# Side-chain swaps in an antibody against 5-formyltetrahydrofolate cyclo-ligase

The target was 5-formyltetrahydrofolate cyclo-ligase: MKAELRKKILQEMKALSQEQKQAMDRALTERFLQHPFYQEAKVIATYLSFPHEFQTQELIERALKDGKKVLIPKTYPKGRMEFVVYDPKQLAKTSFGLLEPQGDLEVVEPSQIDLIHVPGLAFTTEGYRIGYGGGYYDRYLEHFAGHTMSTIHPCQVQEFNLEDHDIPVQEVLIYEGNL

The starting antibody Fv, numbered sequentially along each chain, was: VH: EVQLQQSGPELVKPGASVKMSCKASGYNFAFFFMHWVKQKPGQGLEWIGYIFPKKNIKKYNEKFKGKATLTSDKSSSTAYMELSSLTSEDSAVYYCARGELLDYWGQGTLVTVSA VL: DIVMTQSPATLSVTPGDRVSLSCRASQSWIIVSHWYRQKSHESPRLLIKYYDDLESGIPSRFSGSGSGSDFTLSINSVEPEDVGVYYCQNKQNLGYTFGSGTKLEIK

Here is the predicted structure of the unmutated complex.
Amino acid sequence: MKAELRKKILQEMKALSQEQKQAMDRALTERFLQHPFYQEAKVIATYLSFPHEFQTQELIERALKDGKKVLIPKTYPKGRMEFVVYDPKQLAKTSFGLLEPQGDLEVVEPSQIDLIHVPGLAFTTEGYRIGYGGGYYDRYLEHFAGHTMSTIHPCQVQEFNLEDHDIPVQEVLIYEGNL
Amino acid sequence: EVQLQQSGPELVKPGASVKMSCKASGYNFAFFFMHWVKQKPGQGLEWIGYIFPKKNIKKYNEKFKGKATLTSDKSSSTAYMELSSLTSEDSAVYYCARGELLDYWGQGTLVTVSA
Amino acid sequence: DIVMTQSPATLSVTPGDRVSLSCRASQSWIIVSHWYRQKSHESPRLLIKYYDDLESGIPSRFSGSGSGSDFTLSINSVEPEDVGVYYCQNKQNLGYTFGSGTKLEIK
Repeated sequence: MKAELRKKILQEMKALSQEQKQAMDRALTERFLQHPFYQEAKVIATYLSFPHEFQTQELIERALKDGKKVLIPKTYPKGRMEFVVYDPKQLAKTSFGLLEPQGDLEVVEPSQIDLIHVPGLAFTTEGYRIGYGGGYYDRYLEHFAGHTMSTIHPCQVQEFNLEDHDIPVQEVLIYEGNL
Repeated sequence: EVQLQQSGPELVKPGASVKMSCKASGYNFAFFFMHWVKQKPGQGLEWIGYIFPKKNIKKYNEKFKGKATLTSDKSSSTAYMELSSLTSEDSAVYYCARGELLDYWGQGTLVTVSA
Repeated sequence: DIVMTQSPATLSVTPGDRVSLSCRASQSWIIVSHWYRQKSHESPRLLIKYYDDLESGIPSRFSGSGSGSDFTLSINSVEPEDVGVYYCQNKQNLGYTFGSGTKLEIK
């Protein structure tokens, strides 16, 4: 059952030491930045991380330095989301504890986005995901034609049953290293 | 230094099985995918599948499902491949190769299937 | 089912020549490709990752480029030690596929 798997993976992610996590996140950031999907992209959507997730702050900073237009999600009830231009001066915490954009930020349409950096809790090696349960990314990706990529820790690699409308990410970057 | 040491050559009869090994050293075995690749004499490279030892997750090229079985032993840093129901088409050199990038390769195990 | 087609199948050259080896994927969108060289009686060796990123320890006369589903490995001045078979390789979440190979020979 997905709920039990979410609980297990979340515990494993939270059990990583800070040193292990920092090493993994740094290596995954470099692999993301070296990937052709990133290098060719001008407009990149990513996310603002929970503490247990791959930490996106360095990726965001490097993307801005590279001249990329960086987007982050703004969520709405019933699993709907949009991507808006990242502005660190216009963030506030949601009822879920994540930072989210506030105010009338520029919404960027799916057809204008080159690459989406997709979060999740569990991933198959084929790119299917289990997220936090709201269906935000599966719903959004249904009509997205650009590239998708995820950066995950080894504990997030799993096997699980797929649903008919699940949308896989094109590239799952899984940490490999000595820790 | 990273090294992948494969088991020695095998001469086997049709219908038998063979199990070969790939012993890793110089890196954290559990945290890297291990791939297996077939090369028939005078031919190109054919991907068989991989194992991720940390999670014991495996993927096979469809052509090799039912033919190849991948396992690993984290305590000895060794990956294994078993080939079953051998035929002359299985005569080849079999390589193990490390990681998403296949950046280190073993020396190969020659399997010869002869009546 | 991705097919990686390499051309030419065999390339015979003189030392000092500039050569280009082509690899084409059967899909029409951007894919990731890596390059390997296999010398006679040796295991393959990674030369280029992510179609243009030269692996550590590989001579600078090697370079790679790519666009869409078309990839090229170039050697700007071939040396006798470059003899071998060159394979492109695609990796996607669905699996790994090697190209048909290009054999580089010295005349």

All structures and changes in binding described here were predicted, not measured.

## Light N93H

We began with light N93H, which was predicted to be damaging. In CDR-L3, Asn93 had hydrogen-bonded to the target backbone at Glu126, Val169, Gln170 and Val172. Histidine kept only the packing against Glu126, so it probably gave up that network for nothing in return.

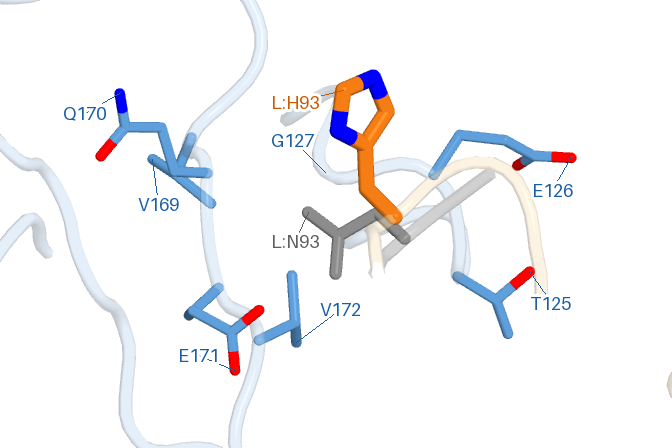
Light N93H near target Glu126 and Val169 to Val172, with the old side chain gray, the new one orange and target residues blue. Throughout, dashed lines are the polar contacts of just the one model drawn; the text follows the consensus of the predictions, so the two can differ.

## Heavy F33T/K54R

Heavy F33T/K54R was predicted to be severely damaging, and no reliable complex emerged. Heavy Phe33, in CDR-H1, had rested on target Thr125, Ile174 and Glu176, while heavy Lys54 only grazed target Pro154. That made the lost ring the likelier cause, though the swaps came together.

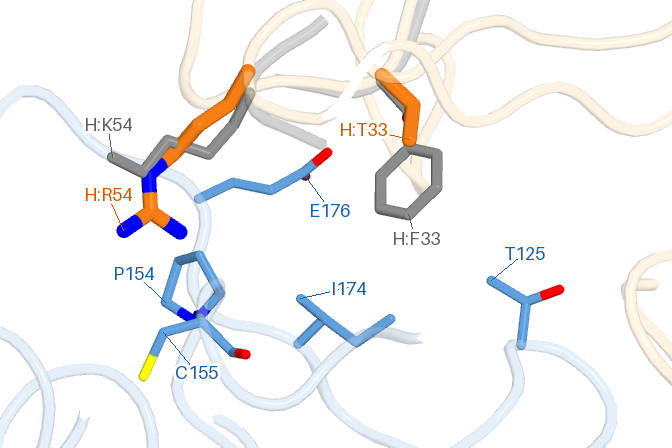
Heavy F33T/K54R, overlaid on the earlier pose, near target Thr125, Pro154, Ile174 and Glu176.

## Heavy N28D and light N93G

Pairing heavy N28D with light N93G was also predicted to be highly damaging, leaving the placement uncertain. Heavy Asn28 had packed against target Asn178 and formed a backbone hydrogen bond with it. Aspartate added a charge there, while glycine removed the light chain's hydrogen-bonding amide. Either could have mattered.

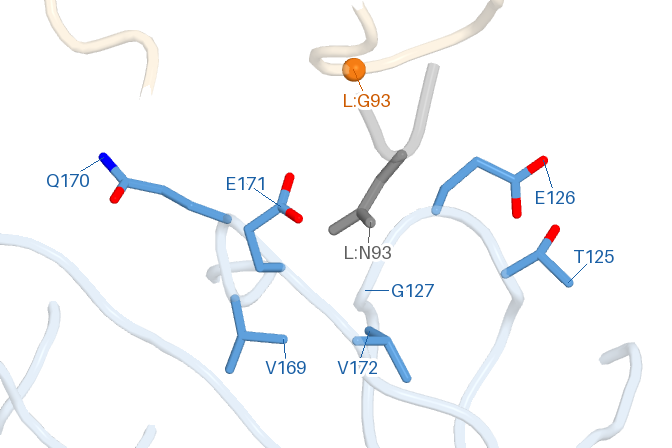
Light N93G, overlaid on the earlier pose, near target Glu126 and Val169 to Val172.

## Light W29F/Y51H

Light W29F/Y51H was predicted to be advantageous and became the current lead. In CDR-L1, Trp29 had made no lasting contact, whereas phenylalanine just reached target His147. In CDR-L2, His51 kept tyrosine's packing on target Pro36 but lost its hydrogen bond to target Glu40. These contacts did not readily explain the gain.

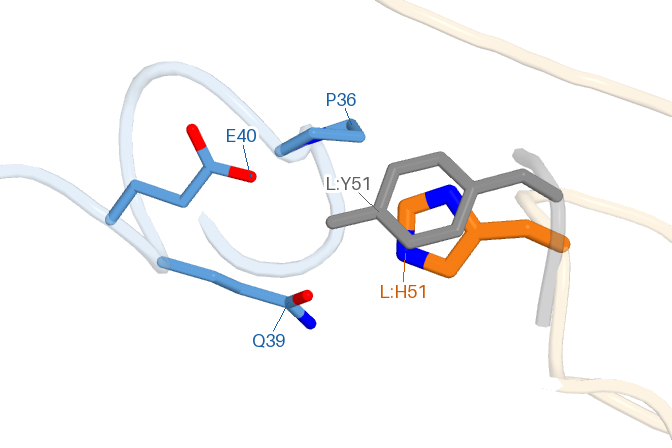
Light Y51H beside target Pro36, Gln39 and Glu40.

## Heavy E100Y and light Y50H

For heavy E100Y with light Y50H, the prediction was severely damaging, with no dependable pose. Heavy Glu100, in CDR-H3, had made a salt bridge to target Arg31 and a backbone hydrogen bond to the nearby, like-charged target Glu176. Light Tyr50 had packed on target Pro36. Losing the salt bridge or shrinking that ring might have outweighed any relief from repulsion.

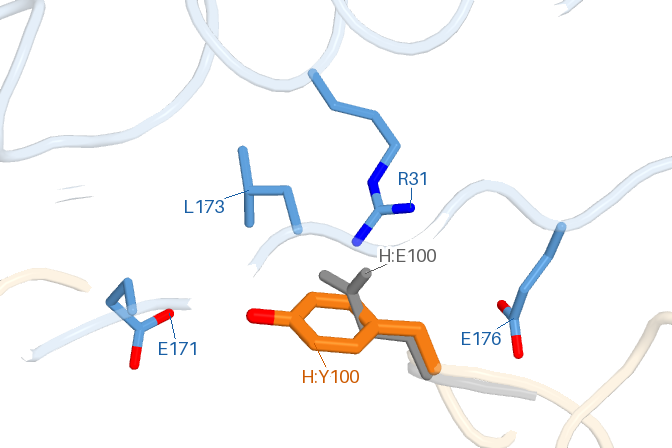
Heavy E100Y, overlaid on the earlier pose, near target Arg31 and Glu176.

## Light I31Y/H51I

Light I31Y/H51I was predicted to be damaging. Light Ile31 had packed on target Phe37, but tyrosine found no stable partner, while light Ile51 preserved the contact with target Pro36. Light Asn93 also lost three hydrogen bonds to the target backbone, suggesting that the disturbance had spread to another loop.

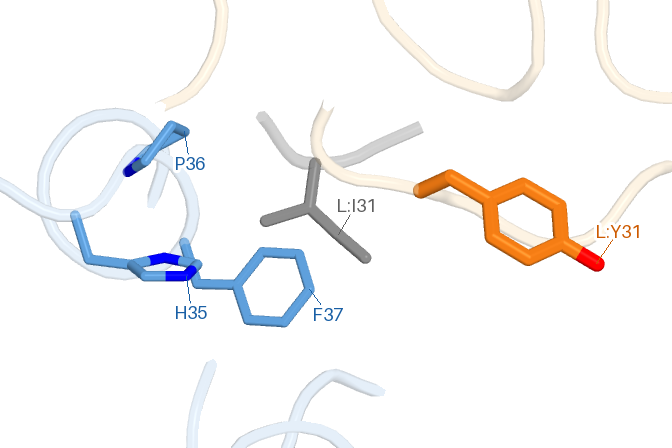
Light I31Y beside target His35, Pro36 and Phe37.

## Heavy F33W

On its own, heavy F33W was predicted to be highly damaging, and the antibody had no convincing placement. In the current lead, heavy Phe33 lay against target Ile174 and Glu176, with a backbone hydrogen bond to the latter. Tryptophan was aromatic too, but presumably too bulky for that space.

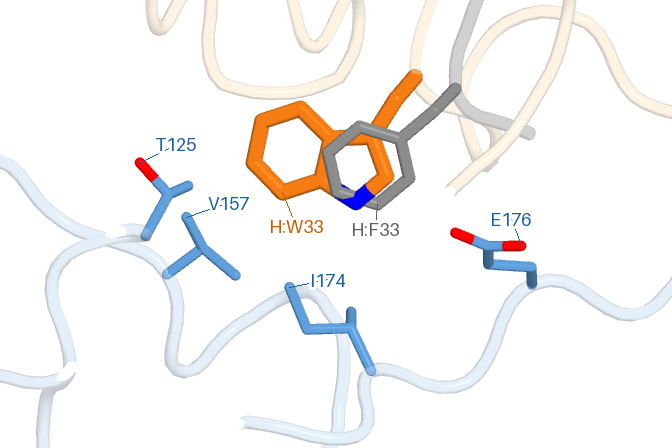
Heavy F33W among target Thr125, Val157, Ile174 and Glu176.

## Heavy K54I/G99L

Heavy K54I/G99L likewise was predicted to be severely damaging, yielding no trustworthy complex. Heavy Lys54 had only brushed target Pro154, and heavy Gly99 target Glu176. Leucine may have crowded a spot where glycine needed little room, although this pair could not establish that.

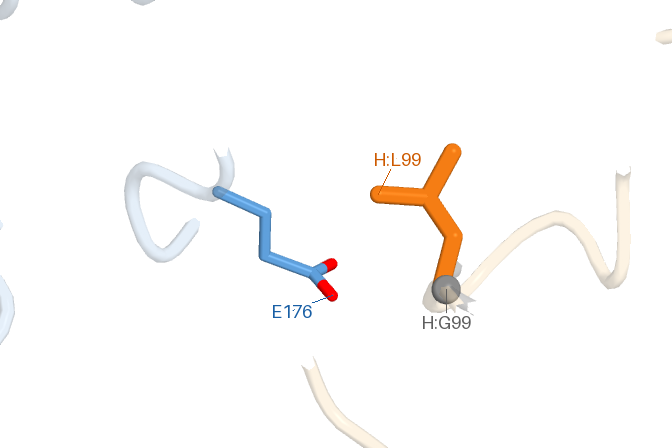
Heavy G99L beside target Glu176.

## Heavy F33I

What about heavy F33I? It was predicted to be highly damaging, again without a reliable pose. Isoleucine remained hydrophobic, but offered a branched chain where a flat ring had met target Ile174 and Glu176. Taken with threonine and tryptophan, this suggested that the site favored phenylalanine's particular size and shape.

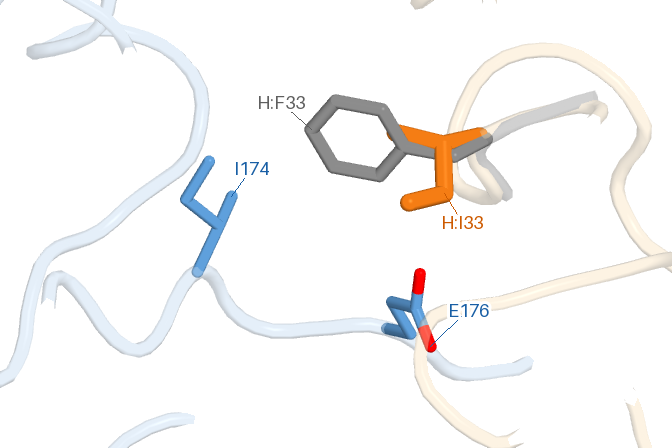
Heavy F33I beside target Ile174 and Glu176.

## Light N93R/L94R

The light N93R/L94R variant was predicted to be advantageous, and we carried both swaps forward. Light Arg93 gave up asparagine's hydrogen bonds to the backbone of target Glu126, Val169 and Gln170, but packed on Pro168 as well as Glu126. Neither residue at light 94 held a contact. Longer reach and positive charge near an acidic surface may have compensated, though neither swap could be credited alone.

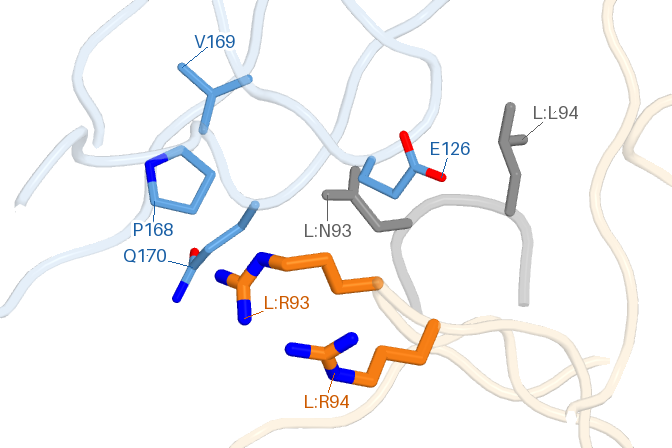
Light N93R/L94R near target Glu126, Pro168, Val169 and Gln170, with the old binder overlaid on the new pose.

## Heavy F31L

Heavy F31L was predicted to be damaging. In CDR-H1, phenylalanine had spanned target Met24, Pro154, Tyr175 and Leu179, whereas leucine reached only Pro154. Heavy Lys54 now packed on that proline too, but apparently could not make up for the broad ring on this hydrophobic patch.

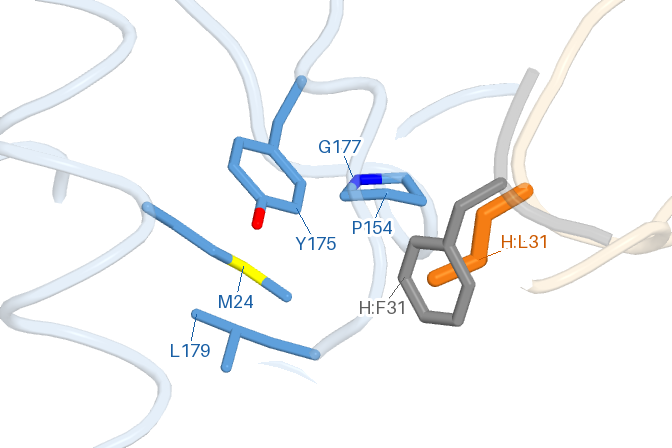
Heavy F31L near target Met24, Pro154, Tyr175 and Leu179.

## Heavy K59L and light R93Y

Combining heavy K59L with light R93Y was predicted to be severely damaging, and the antibody bound differently in the model. Heavy Lys59 lost its salt bridge to target Glu126, with leucine merely skimming target Glu176. Light Tyr93 left target Glu126 and Pro168 for Arg31, His35 and Pro36. Removing both positive charges beside Glu126 plausibly released that anchor.

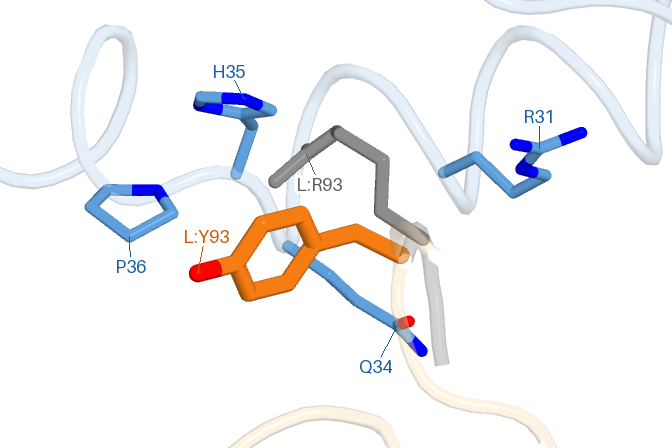
Light R93Y near target Arg31, His35 and Pro36, with the old binder overlaid on the new pose.

## Heavy Y27R and light Y50F

Heavy Y27R with light Y50F was predicted to be highly damaging, and no pose could be trusted. Heavy Tyr27 had hardly reached target Asn178, while light Tyr50 had packed on target His35 and Pro36. Phenylalanine removed only a hydroxyl, and the earlier contacts did not explain so large a loss.

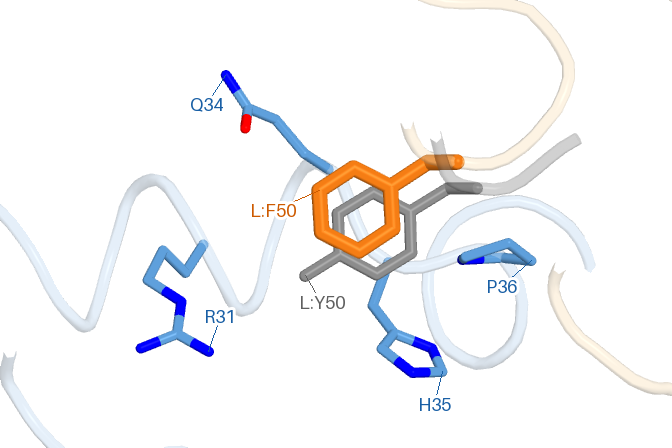
Light Y50F near target Arg31, Gln34, His35 and Pro36.

## Light I30G

Light I30G was predicted to be advantageous and gave us a new current lead. Isoleucine had packed on target Phe37 and His147, which glycine only grazed. But its neighbor, light Phe29, now settled against target His147 and Gln170. Removing a side chain probably gave CDR-L1 the room or flexibility to seat that ring.

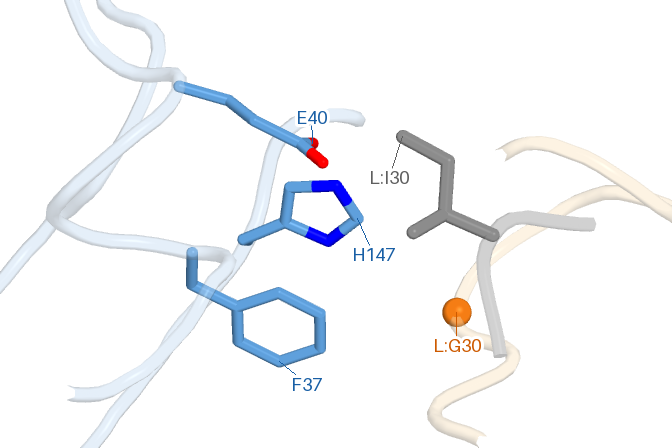
Light I30G near target Phe37, Glu40 and His147.

## Heavy K54L

Heavy K54L was predicted to be tolerated, with little net change, and was not kept. In CDR-H2, leucine packed on target Pro154, which lysine had only brushed, and heavy Lys55 gained contacts with target Cys155 and Val157. Those gains seemed offset as three heavy-chain phenylalanines lost contacts: Phe31 with target Tyr175, Phe33 its hydrogen bond with target Glu176, and Phe52 with target Pro154.

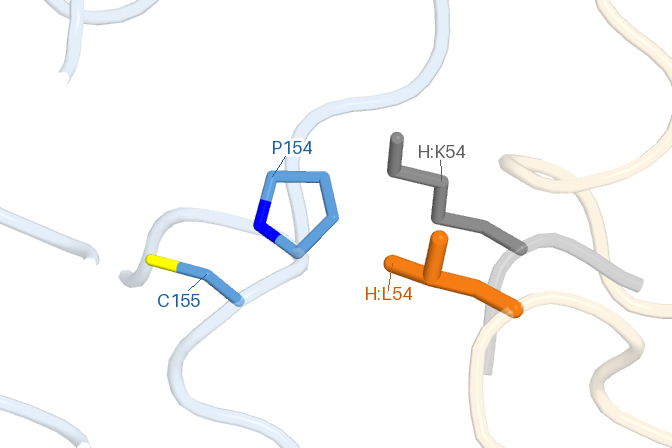
Heavy K54L beside target Pro154 and Cys155.

## Heavy F52Y and light D53V

Heavy F52Y with light D53V was also predicted to be tolerated, leaving the current lead in place. The heavy-chain ring shifted from target Pro154 and Ile174 to Val157. Light Val53 grazed target Gln34, where aspartate had made no stable contact. Heavy Lys55 added packing on target Cys155, and light Tyr50 on Gln34, so gains and losses apparently balanced.

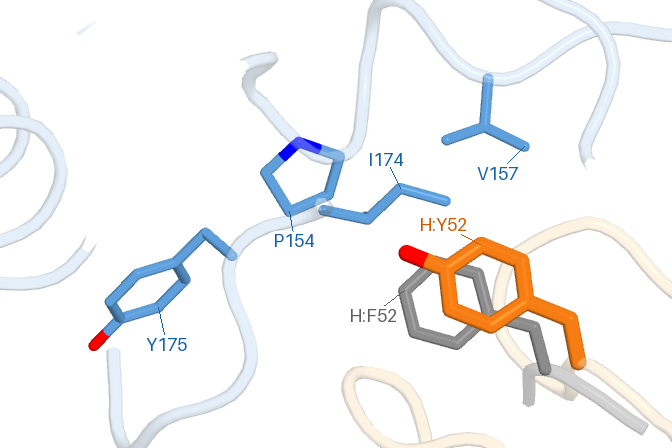
Heavy F52Y near target Pro154, Val157 and Ile174.

## Heavy F52I and light G30M

Heavy F52I with light G30M was predicted to be severely damaging. Heavy Ile52 lost the ring's packing on target Pro154 and Ile174, only skimming Thr125 and Val157, and heavy Lys55 lost its packing on Val157. Light Met30 packed on target Phe37 and His147, but light Phe29 came away from target His147 and Gln170. Both sites may have contributed.

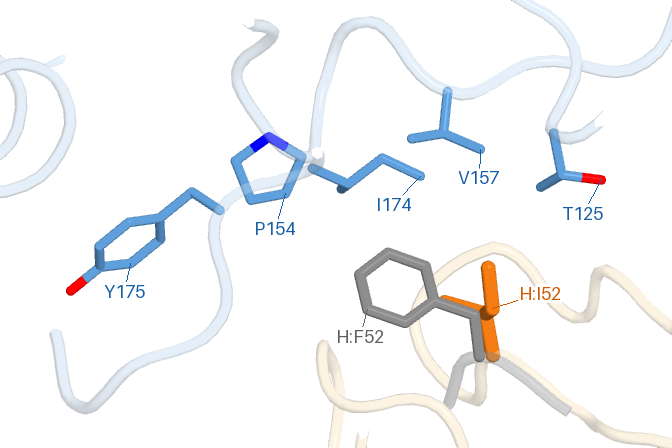
Heavy F52I near target Thr125, Pro154, Val157 and Ile174.

## What the predictions favored

The best design carried light W29F/I30G/Y51H/N93R/L94R and an unchanged heavy chain. It had a confidently modelled interface and was predicted to bind far better than the start.

Its sequence was: VH: EVQLQQSGPELVKPGASVKMSCKASGYNFAFFFMHWVKQKPGQGLEWIGYIFPKKNIKKYNEKFKGKATLTSDKSSSTAYMELSSLTSEDSAVYYCARGELLDYWGQGTLVTVSA VL: DIVMTQSPATLSVTPGDRVSLSCRASQSFGIVSHWYRQKSHESPRLLIKYHDDLESGIPSRFSGSGSGSDFTLSINSVEPEDVGVYYCQNKQRRGYTFGSGTKLEIK

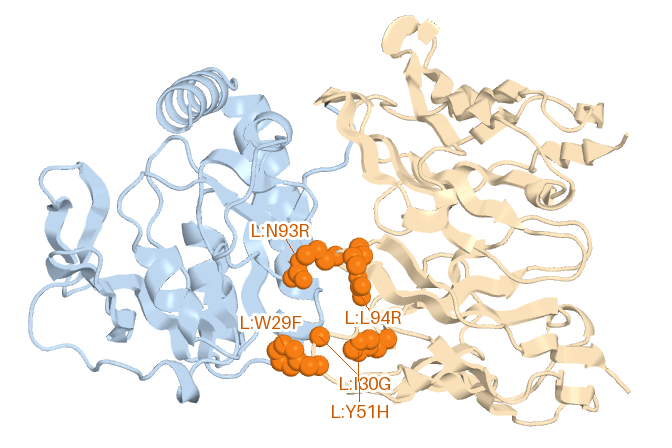
The final complex, with the target pale blue, the binder pale orange and the changed side chains as orange spheres.

So what did this target want? The predictions favored heavy-chain rings around target Pro154 and the stretch from Ile174 to Leu179: phenylalanine at 31 and especially 33, and probably either phenylalanine or tyrosine at 52. Heavy Asn28 and Glu100 supplied backbone hydrogen bonds to target Asn178 and Glu176, though neither was swapped alone.

Near target Glu126, the favored design placed positive side chains, heavy Lys59 and light Arg93. Light Tyr50 and His51 covered target Pro36, and glycine at light 30 appeared to let Phe29 reach target His147 and Gln170.

The predictions argued against resizing heavy Phe33, trading the heavy-chain rings for aliphatic side chains, putting bulk at light 30, or removing both charges beside target Glu126. A new contact at one position was of little predicted value when its neighbors lost theirs.